The target was a polyketide cyclase from Actinomycetota, possibly a single domain of it.

Target sequence: MASLRHERQVDAPADFVWAVIRDPASIPAWFPGIVSCTVEGTRRTIRTATGLEIPEEILVSDALLRRFAYRITAPLYELHVGTIDVFALDSHSSLCVYGTTALPDTLALIVAGATKGALEEIARLAETSYHQATE

Starting nanobody, numbered sequentially along the chain: QVQLVESGGGLVQAGGSLRLSCAASGRTLSIIKMGWFRQAPGKEREFVAVVVWVLDKTDYAHSVKGRFTISRDNAKNTVYLQMNSLKPEDTAVYYCAVKTIVNKKGDFDYWGQGTQVTVSS

Here is the predicted structure of the unmutated complex.
């Protein structure tokens, strides 16, 4: 079992970062390699650029904590939990943390590589949206 | 993926008041700001008022400041435009607009169909 974590300081208030991630259907806009998804209640199915469809379950969407958690339910994963947490640092900056815990270890490492890229896009969207909102 | 429905337009005498409403539906969790624009015949569309949803901050065009008030109802994903002391030059089609977090341009990305406001002298 591997448990990996990426962190990014974001030059935007925590609520702008949370606005990027709180809609489960928004993932194609910020997760590189995901081209579309469907959402039914707590179930999400993502489609990758390579043509894979990956079923997921939304576990946590907590606006007070600014915590989003999900799992991949595809059989290739014995275990998967993905977590995104957003912390306010001050009125104009925040810390975003993207964690992955999964089995088998090789799939955990592949996912953690992708989540680093996703974290960068989350930050970019939040920063761009904050800048445009304050112009 | 966001639908906007305006209401509340009509004909009013100069000095009168109207209240416009704009209800958002669909993928409303992605909305970061919501506002009003207007277009008179033969003129370019112009900004009227906006609320930045995430910051709860409002802004107005100079021509309407002090006369118009934008407000919101978070539970209904609705914004209102209270228009007081109306003048004939306020006559236009009023459009509701939203910007979503996923729109990487700076522009508003969803628009209503508009509601006519006519101010007679």
């Amino acid at each position: 079992m591997a448990s990996l974590r990426h962190e990014r300081q974001v030059d935007a208030p925590a609520d702008f970062v949370w606005a990027v991630i709180r809609d489960p259907a928004s993932i194609p806009a910020w997760f590189p390699g995901i081209v579309s998804c469907t959402v039914e209640g707590t179930r999400r199915t993502i489609r990758t650029a390579t043509g894979l469809e990956i079923p997921e379950e939304i576990l946590v969407s907590d606006a007070l904590l600014r915590r989003f958690a999900y799992r991949i339910t595809a059989p290739l994963y014995e275990l998967h939990v993905g977590t995104i947490d957003v912390f306010a640092l001050d009125s104009h900056s925040s810390l975003c943390v993207y964690g992955t815990t999964a089995l088998p270890d090789t799939l955990a490492l592949i996912v953690a590589g992708a989540t680093k890229g996703a974290l960068e896009e989350i930050a970019r969207l939040a920063e761009t949206s904050y800048h445009q909102a304050t112009e | 993926q966001v639908q906007l429905v305006e209401s509340g337009g009509g004909l009013v005498q100069a000095g009168g008041s109207l209240r416009l409403s704009c209800a958002a539906s669909g993928r409303t969790l992605s909305i970061i700001k919501m506002g009003w624009f207007r277009q008179a015949p033969g003129k370019e569309r112009e900004f009227v008022a906006v609320v930045v949803w995430v910051l709860d901050k409002t802004d107005y065009a100079h021509s309407v400041k002090g006369r118009f008030t934008i407000s919101r109802d978070n539970a209904k994903n609705t914004v209102y435009l209270q228009m007081n002391s109306l003048k004939p030059e306020d006559t236009a089609v009023y459009y509701c607009a939203v910007k979503t977090i996923v729109n990487k341009k700076g522009d508003f990305d969803y628009w209503g169909q508009g509601t006519q406001v006519t101010v007679s002298s």

Nothing was measured in the lab, so every structure and outcome here is a computed prediction.

Trial 1 made three swaps in the starting nanobody, our reference: V54I + V102L + D107T. V54 in CDR2 lay against target D15 and F16. In CDR3, V102 touched target A29, and D107 had no lasting contact. By the score, the variant was far superior and became the reference. I54 kept its partners, T107 stayed uninvolved, and L102 reached target V20 and S26 as well as A29. Binder I101 also gained target F16. Leucine's longer reach may have filled this helical surface better, though no swap can take sole credit.

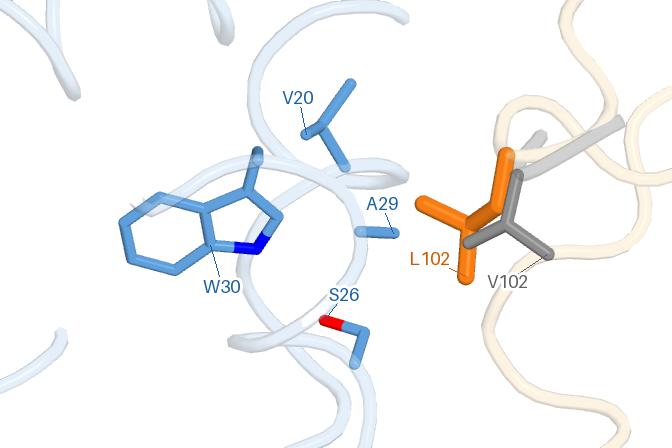
V102L beside target V20, S26, A29 and W30, with the old side chain gray, the new one orange and target residues blue. Only one of the repeated predictions is pictured each time, with dashes for its possible hydrogen bonds; the description keeps to bonds found in a majority of the models.

Trial 2 was L55F + L102D. L55 in CDR2 rested on target F16 and Y130, and L102 on V20, S26 and A29. The pair proved far inferior, and the variant could not be placed reliably on the target. A charge on a largely nonpolar patch may have been costly, as may the bulkier ring.

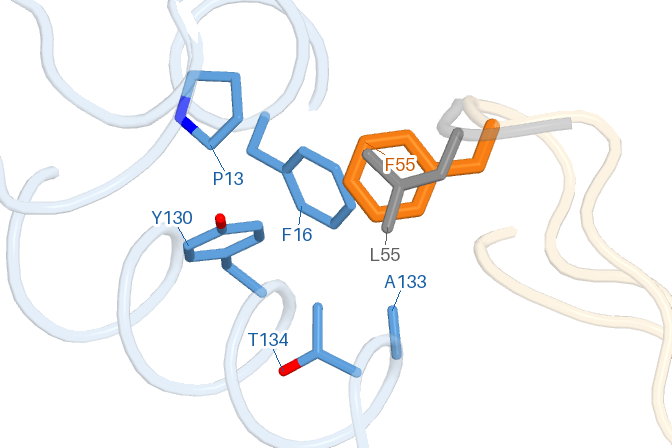
L55F with target P13, F16, Y130, A133 and T134.

Trial 3, L55I + L102V + F108Y, changed those same leucines and a CDR3 residue with no stable contact. This was inferior by the score. I55 held only target F16, V102 held only A29, and Y108 found no partner. Binder L29 also stopped resting on target R22. Side chains that branch close to the backbone apparently covered less surface than leucine.

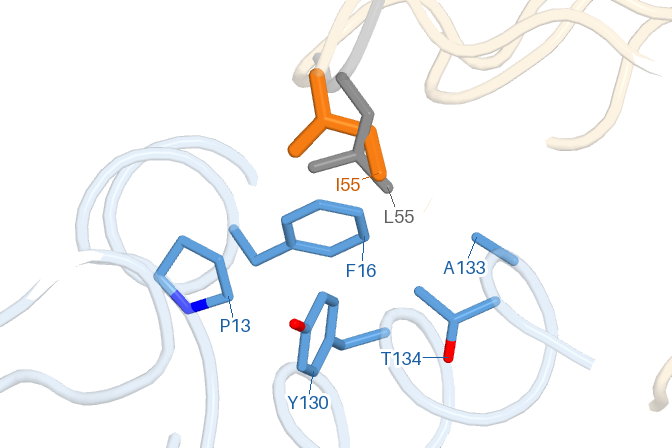
L55I with target P13, F16, Y130, A133 and T134.

In trial 4, S30F + L55W + L102T, the two leucines changed along with S30 in CDR1, which grazed target A19. The score placed it far below the reference. The nanobody shifted: F30 took over target V20 and A29, W55 added T134, and T102 made a backbone hydrogen bond with Q132. Binder R27 lost its salt bridge to target D23 and its hold on A25. The large rings may have made their contacts at the expense of the existing fit.

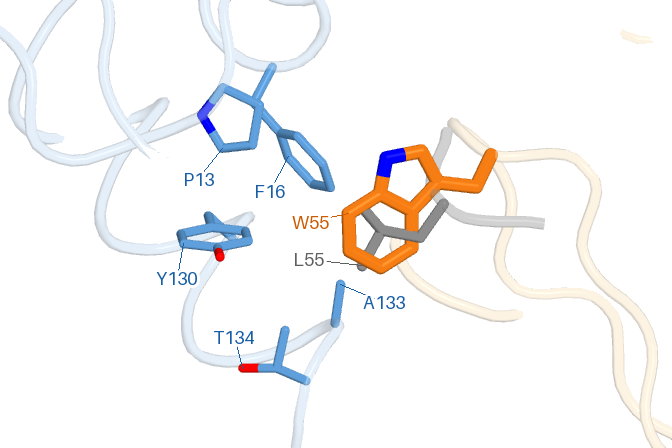
L55W with target P13, F16, Y130, A133 and T134.

Trial 5 brought L29D + I101L + G106F. L29 in CDR1 leaned on target R22 and D23. In CDR3, I101 sat among target F16, A19, V20 and S129, while G106 brushed Q132. The result was far inferior, with no dependable binding position. An aspartate next to target D23 could have been repelled, but the three effects cannot be separated.

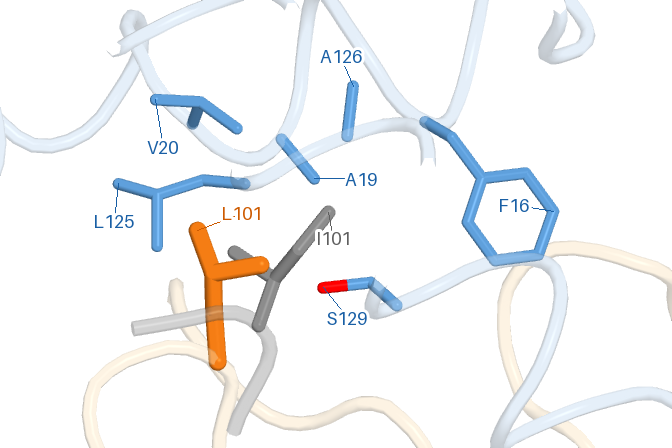
I101L among target F16, A19, V20, L125, A126 and S129.

Trial 6 was L29F + S30N + L102M, at the positions facing target R22 and D23, A19, and the V20 patch, respectively. It too came out far inferior, and the predicted complex was uncertain. Both leucines had been replaced by nonpolar residues, so shape may have mattered, although N30 could also have been responsible.

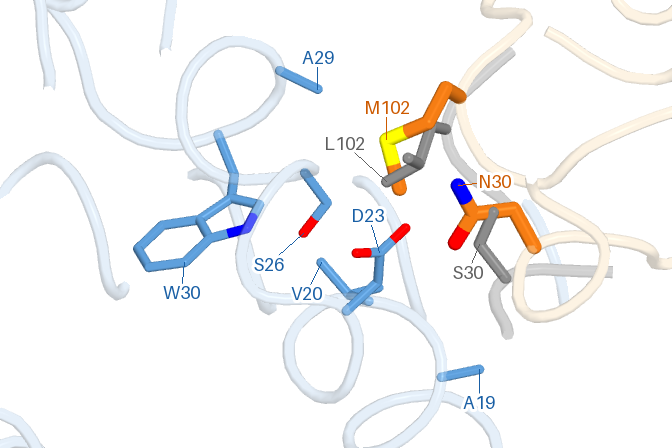
L102M + S30N near target A19, V20, D23, S26, A29 and W30.

Trial 7 combined R27S + I101Y + K104H. R27 in CDR1 formed a salt bridge with target D23 and lay against A25, hydrogen bonding to its backbone. I101 occupied the patch around target V20. K104 in CDR3 paired with target E121 and rested on L125, close to the like charge of R124. By the score, this was far inferior. The binder moved, both salt bridges vanished, and Y101 turned to target V20, S26 and D23. H104 kept L125 and gained a backbone hydrogen bond with Q132, apparently too little compensation.

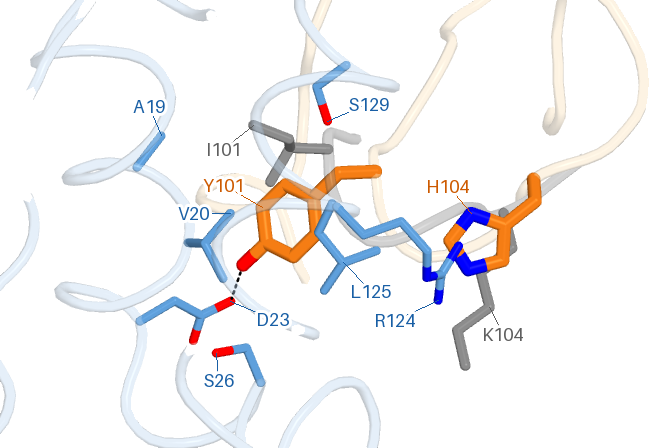
I101Y + K104H near target A19, V20, D23, S26, R124, L125 and S129.

Trial 8, R27K + L29V + L102P, altered both CDR1 contacts with target D23 and the leucine on the V20 patch. The variant was far inferior to the reference. In a shifted complex, K27 had no steady partner, V29 only skimmed target D23, and P102 kept just A29. Binder K104 lost target E121 too. Keeping a positive charge at 27 did not preserve its salt bridge here, though proline may also have reshaped CDR3.

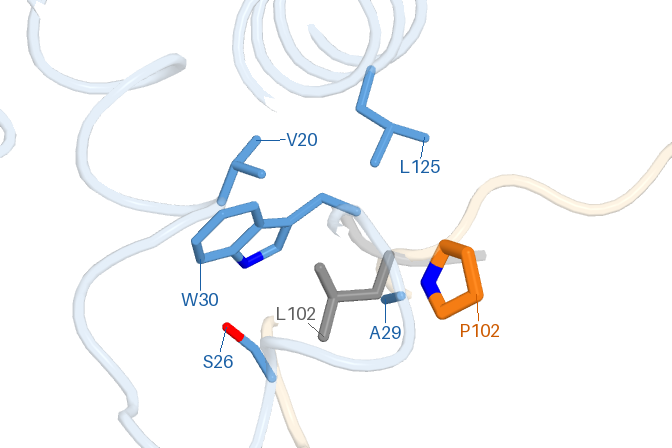
L102P with target V20, S26, A29, W30 and L125.

Trial 9 was a single swap, R27E, at the arginine that held target D23 and A25. The score rated it inferior. E27 made only marginal contact with D23, and the salt bridge and hydrogen bond were gone. With nothing else changed, this was direct evidence that the predictions preferred arginine to an acid opposite that aspartate.

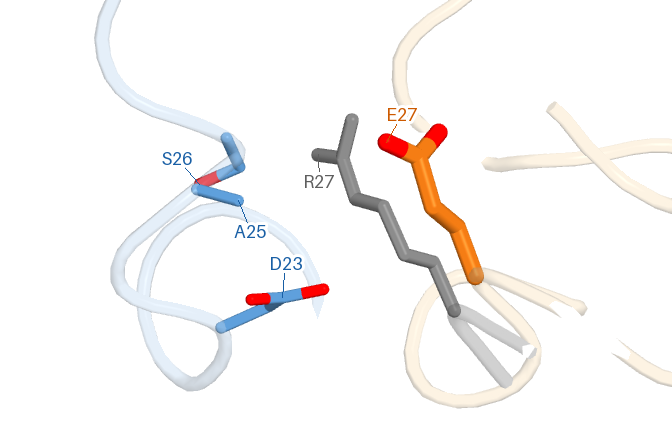
R27E beside target D23, A25 and S26.

Trial 10 paired S30R + I101F. The serine had just reached target A19, and the isoleucine touched F16, A19, V20 and S129. This variant was far inferior and had no trustworthy placement. Two larger side chains near target A19 may have crowded the interface.

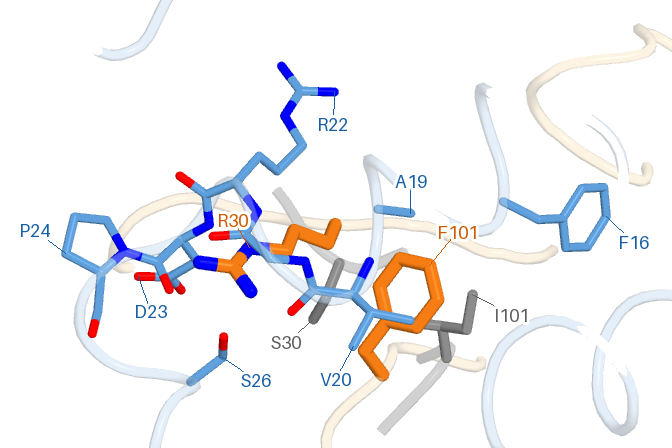
I101F + S30R laid onto the reference's pose, near target F16, A19, V20, R22, D23 and S26.

Trial 11, K57Q, changed a CDR2 lysine in light contact with target A133 and T134. It was inferior by the score. Q57 made no persistent contact. Lysine's length or charge may have helped, but such faint contacts do not really explain the drop.

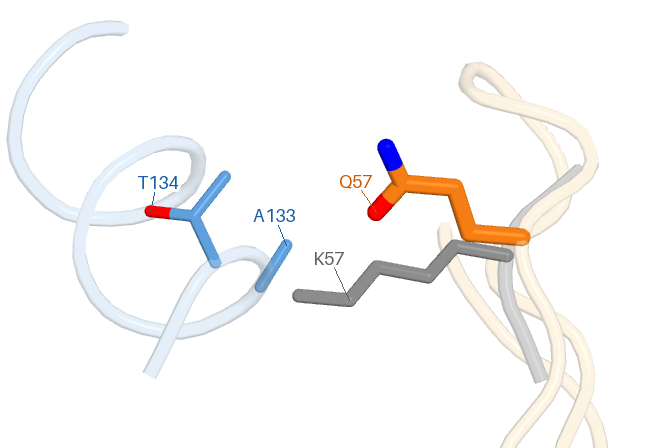
K57Q beside target A133 and T134.

Trial 12 was R27L + L55D, replacing the partner of target D23 and the leucine on F16 and Y130. Far inferior was the verdict, and no convincing complex emerged. A nonpolar residue was put where an acid had been paired, and an acid where aromatic rings had been covered. Either mismatch could have hurt.

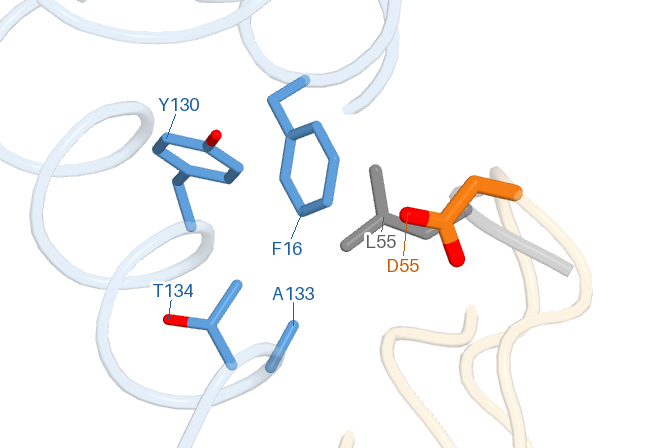
L55D with target F16, Y130, A133 and T134.

Trial 13, G106D, added a side chain where CDR3 only brushed target Q132. By the score it was superior, and it became the reference. D106 settled against Q132, and binder K104 gained a backbone hydrogen bond with that same residue. A small polar side chain probably filled unused space and steadied the loop.

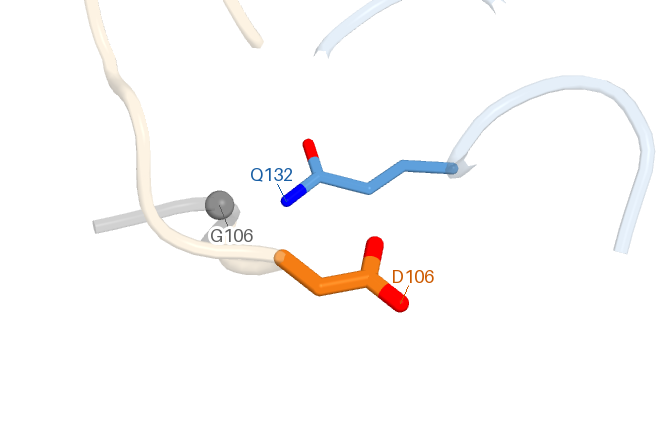
G106D beside target Q132.

Trial 14 was V52F, at a CDR2 valine touching target A133. The score was essentially unchanged, so the reference stayed. F52 still touched A133, and binder L55 now did too. There seemed to be room for a ring, but little to gain from it.

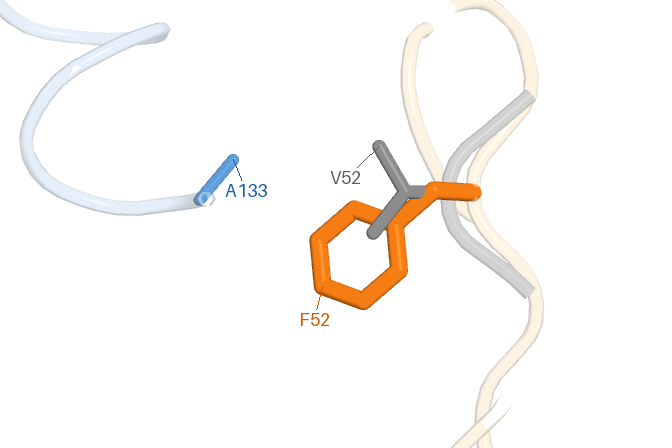
V52F beside target A133.

Trial 15, R27H + I101L, revisited the salt bridge to target D23 and the isoleucine among F16, A19, V20 and S129. The variant scored as far inferior, and its position on the target was unresolved. Histidine is shorter than arginine and mostly neutral, while leucine branches differently from isoleucine. Either could have disturbed the fit.

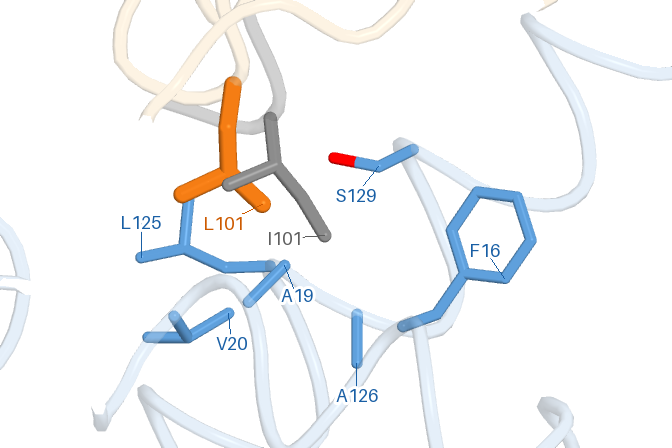
I101L among target F16, A19, V20, L125, A126 and S129.

Trial 16 made V52L + I101Y + K104I. V52 touched target A133, I101 lay on the patch around V20, and K104 engaged E121, L125 and Q132. Again the outcome was far inferior, without a reliable complex. Since position 52 had tolerated phenylalanine, the likelier causes were the bulk at 101 and the lost charge at 104.

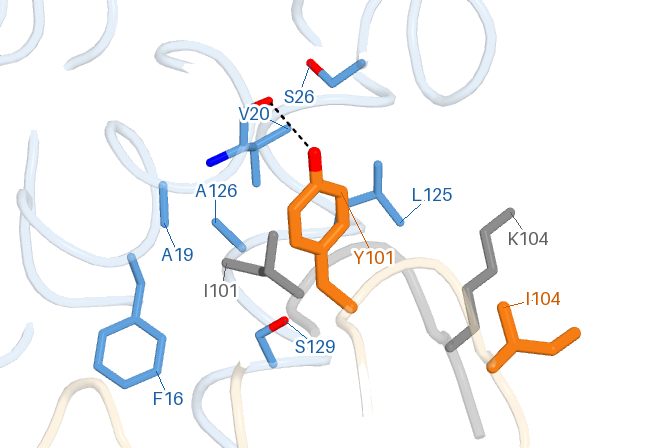
I101Y + K104I near target F16, A19, V20, S26, L125, A126 and S129.

Trial 17 was I32L + K104R. I32 in CDR1 only skimmed target A19 and S129, while K104 held E121, L125 and Q132. This pair was superior by the score and became the reference. L32 rested on target F16 and S129, and R104 kept all of lysine's interactions. Binder K33 gained a hydrogen bond to the backbone of target Q132, and binder I101 a backbone hydrogen bond with target S129. A closer fit at 32 is a plausible reason, though neither swap was tried alone.

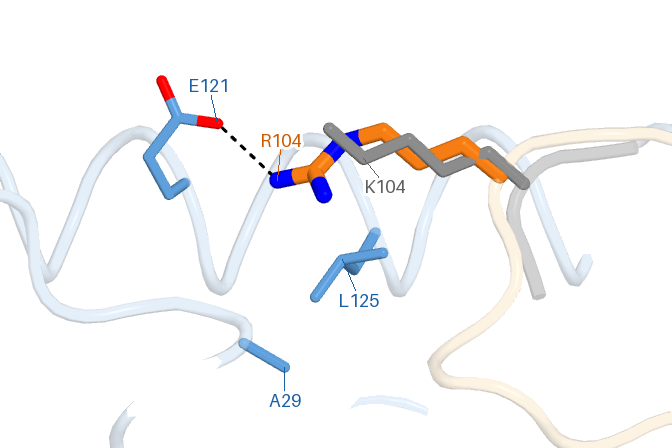
K104R with target A29, E121 and L125.

Trial 18, D106N, changed the aspartate lying against target Q132. The score came out about level, and the reference was retained. N106 kept that contact, although binder K33 lost its hydrogen bond to Q132. This suggested that a small polar side chain mattered more here than a negative charge.

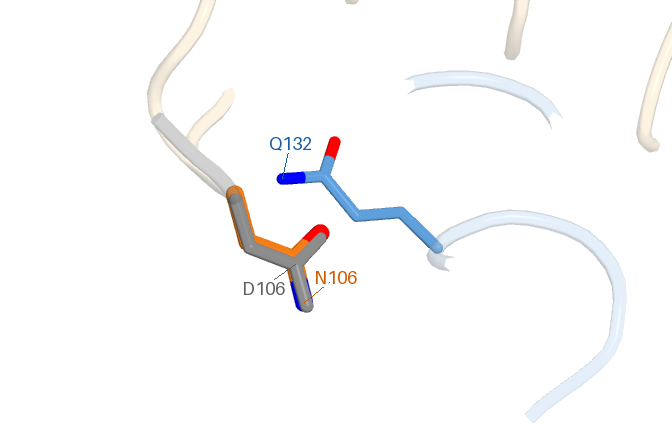
D106N beside target Q132.

The best design overall was the one from trial 17, carrying I32L + V54I + V102L + K104R + G106D + D107T. It was far superior to the start by the score, and its interface was predicted with confidence.

Final sequence: QVQLVESGGGLVQAGGSLRLSCAASGRTLSILKMGWFRQAPGKEREFVAVVVWILDKTDYAHSVKGRFTISRDNAKNTVYLQMNSLKPEDTAVYYCAVKTILNRKDTFDYWGQGTQVTVSS

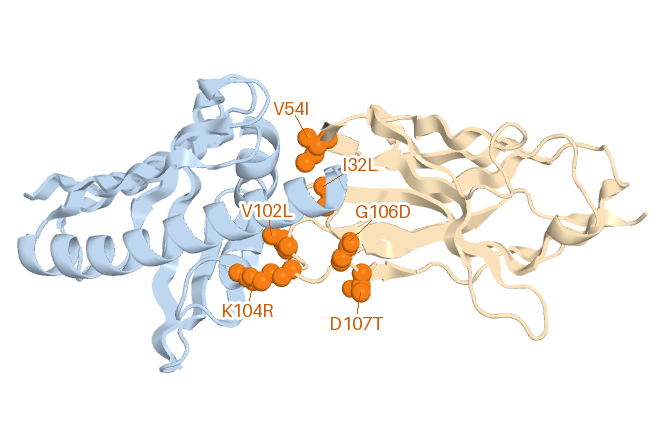
The final complex, with the target pale blue, the binder pale orange and side chains that differ from the start as orange spheres.

So what does this target want from a binder? The predictions favor a nonpolar center of medium-sized aliphatic side chains. Binder L32, I54, L55 and I101 gathered around target F16, with I101 also covering A19 and V20, and L102 spanning V20, S26 and A29. Beside that center they favor positive charges facing the target's acids: R27 for D23, with L29 alongside, and arginine or lysine at 104 for E121. At the polar edge, they favor a small side chain such as aspartate or asparagine at 106 against target Q132, and lysine at 57 near A133. Position 52 accepted either valine or phenylalanine.

The predictions argue against an acid at 27, against giving up either salt bridge, and against charges or large rings in the nonpolar center. Even conservative replacements at 29, 55, 101 and 102 appeared only in variants inferior to their reference, once the leucine at 102 was in place. Those swaps always came in combinations, so that warning is less certain for any one position.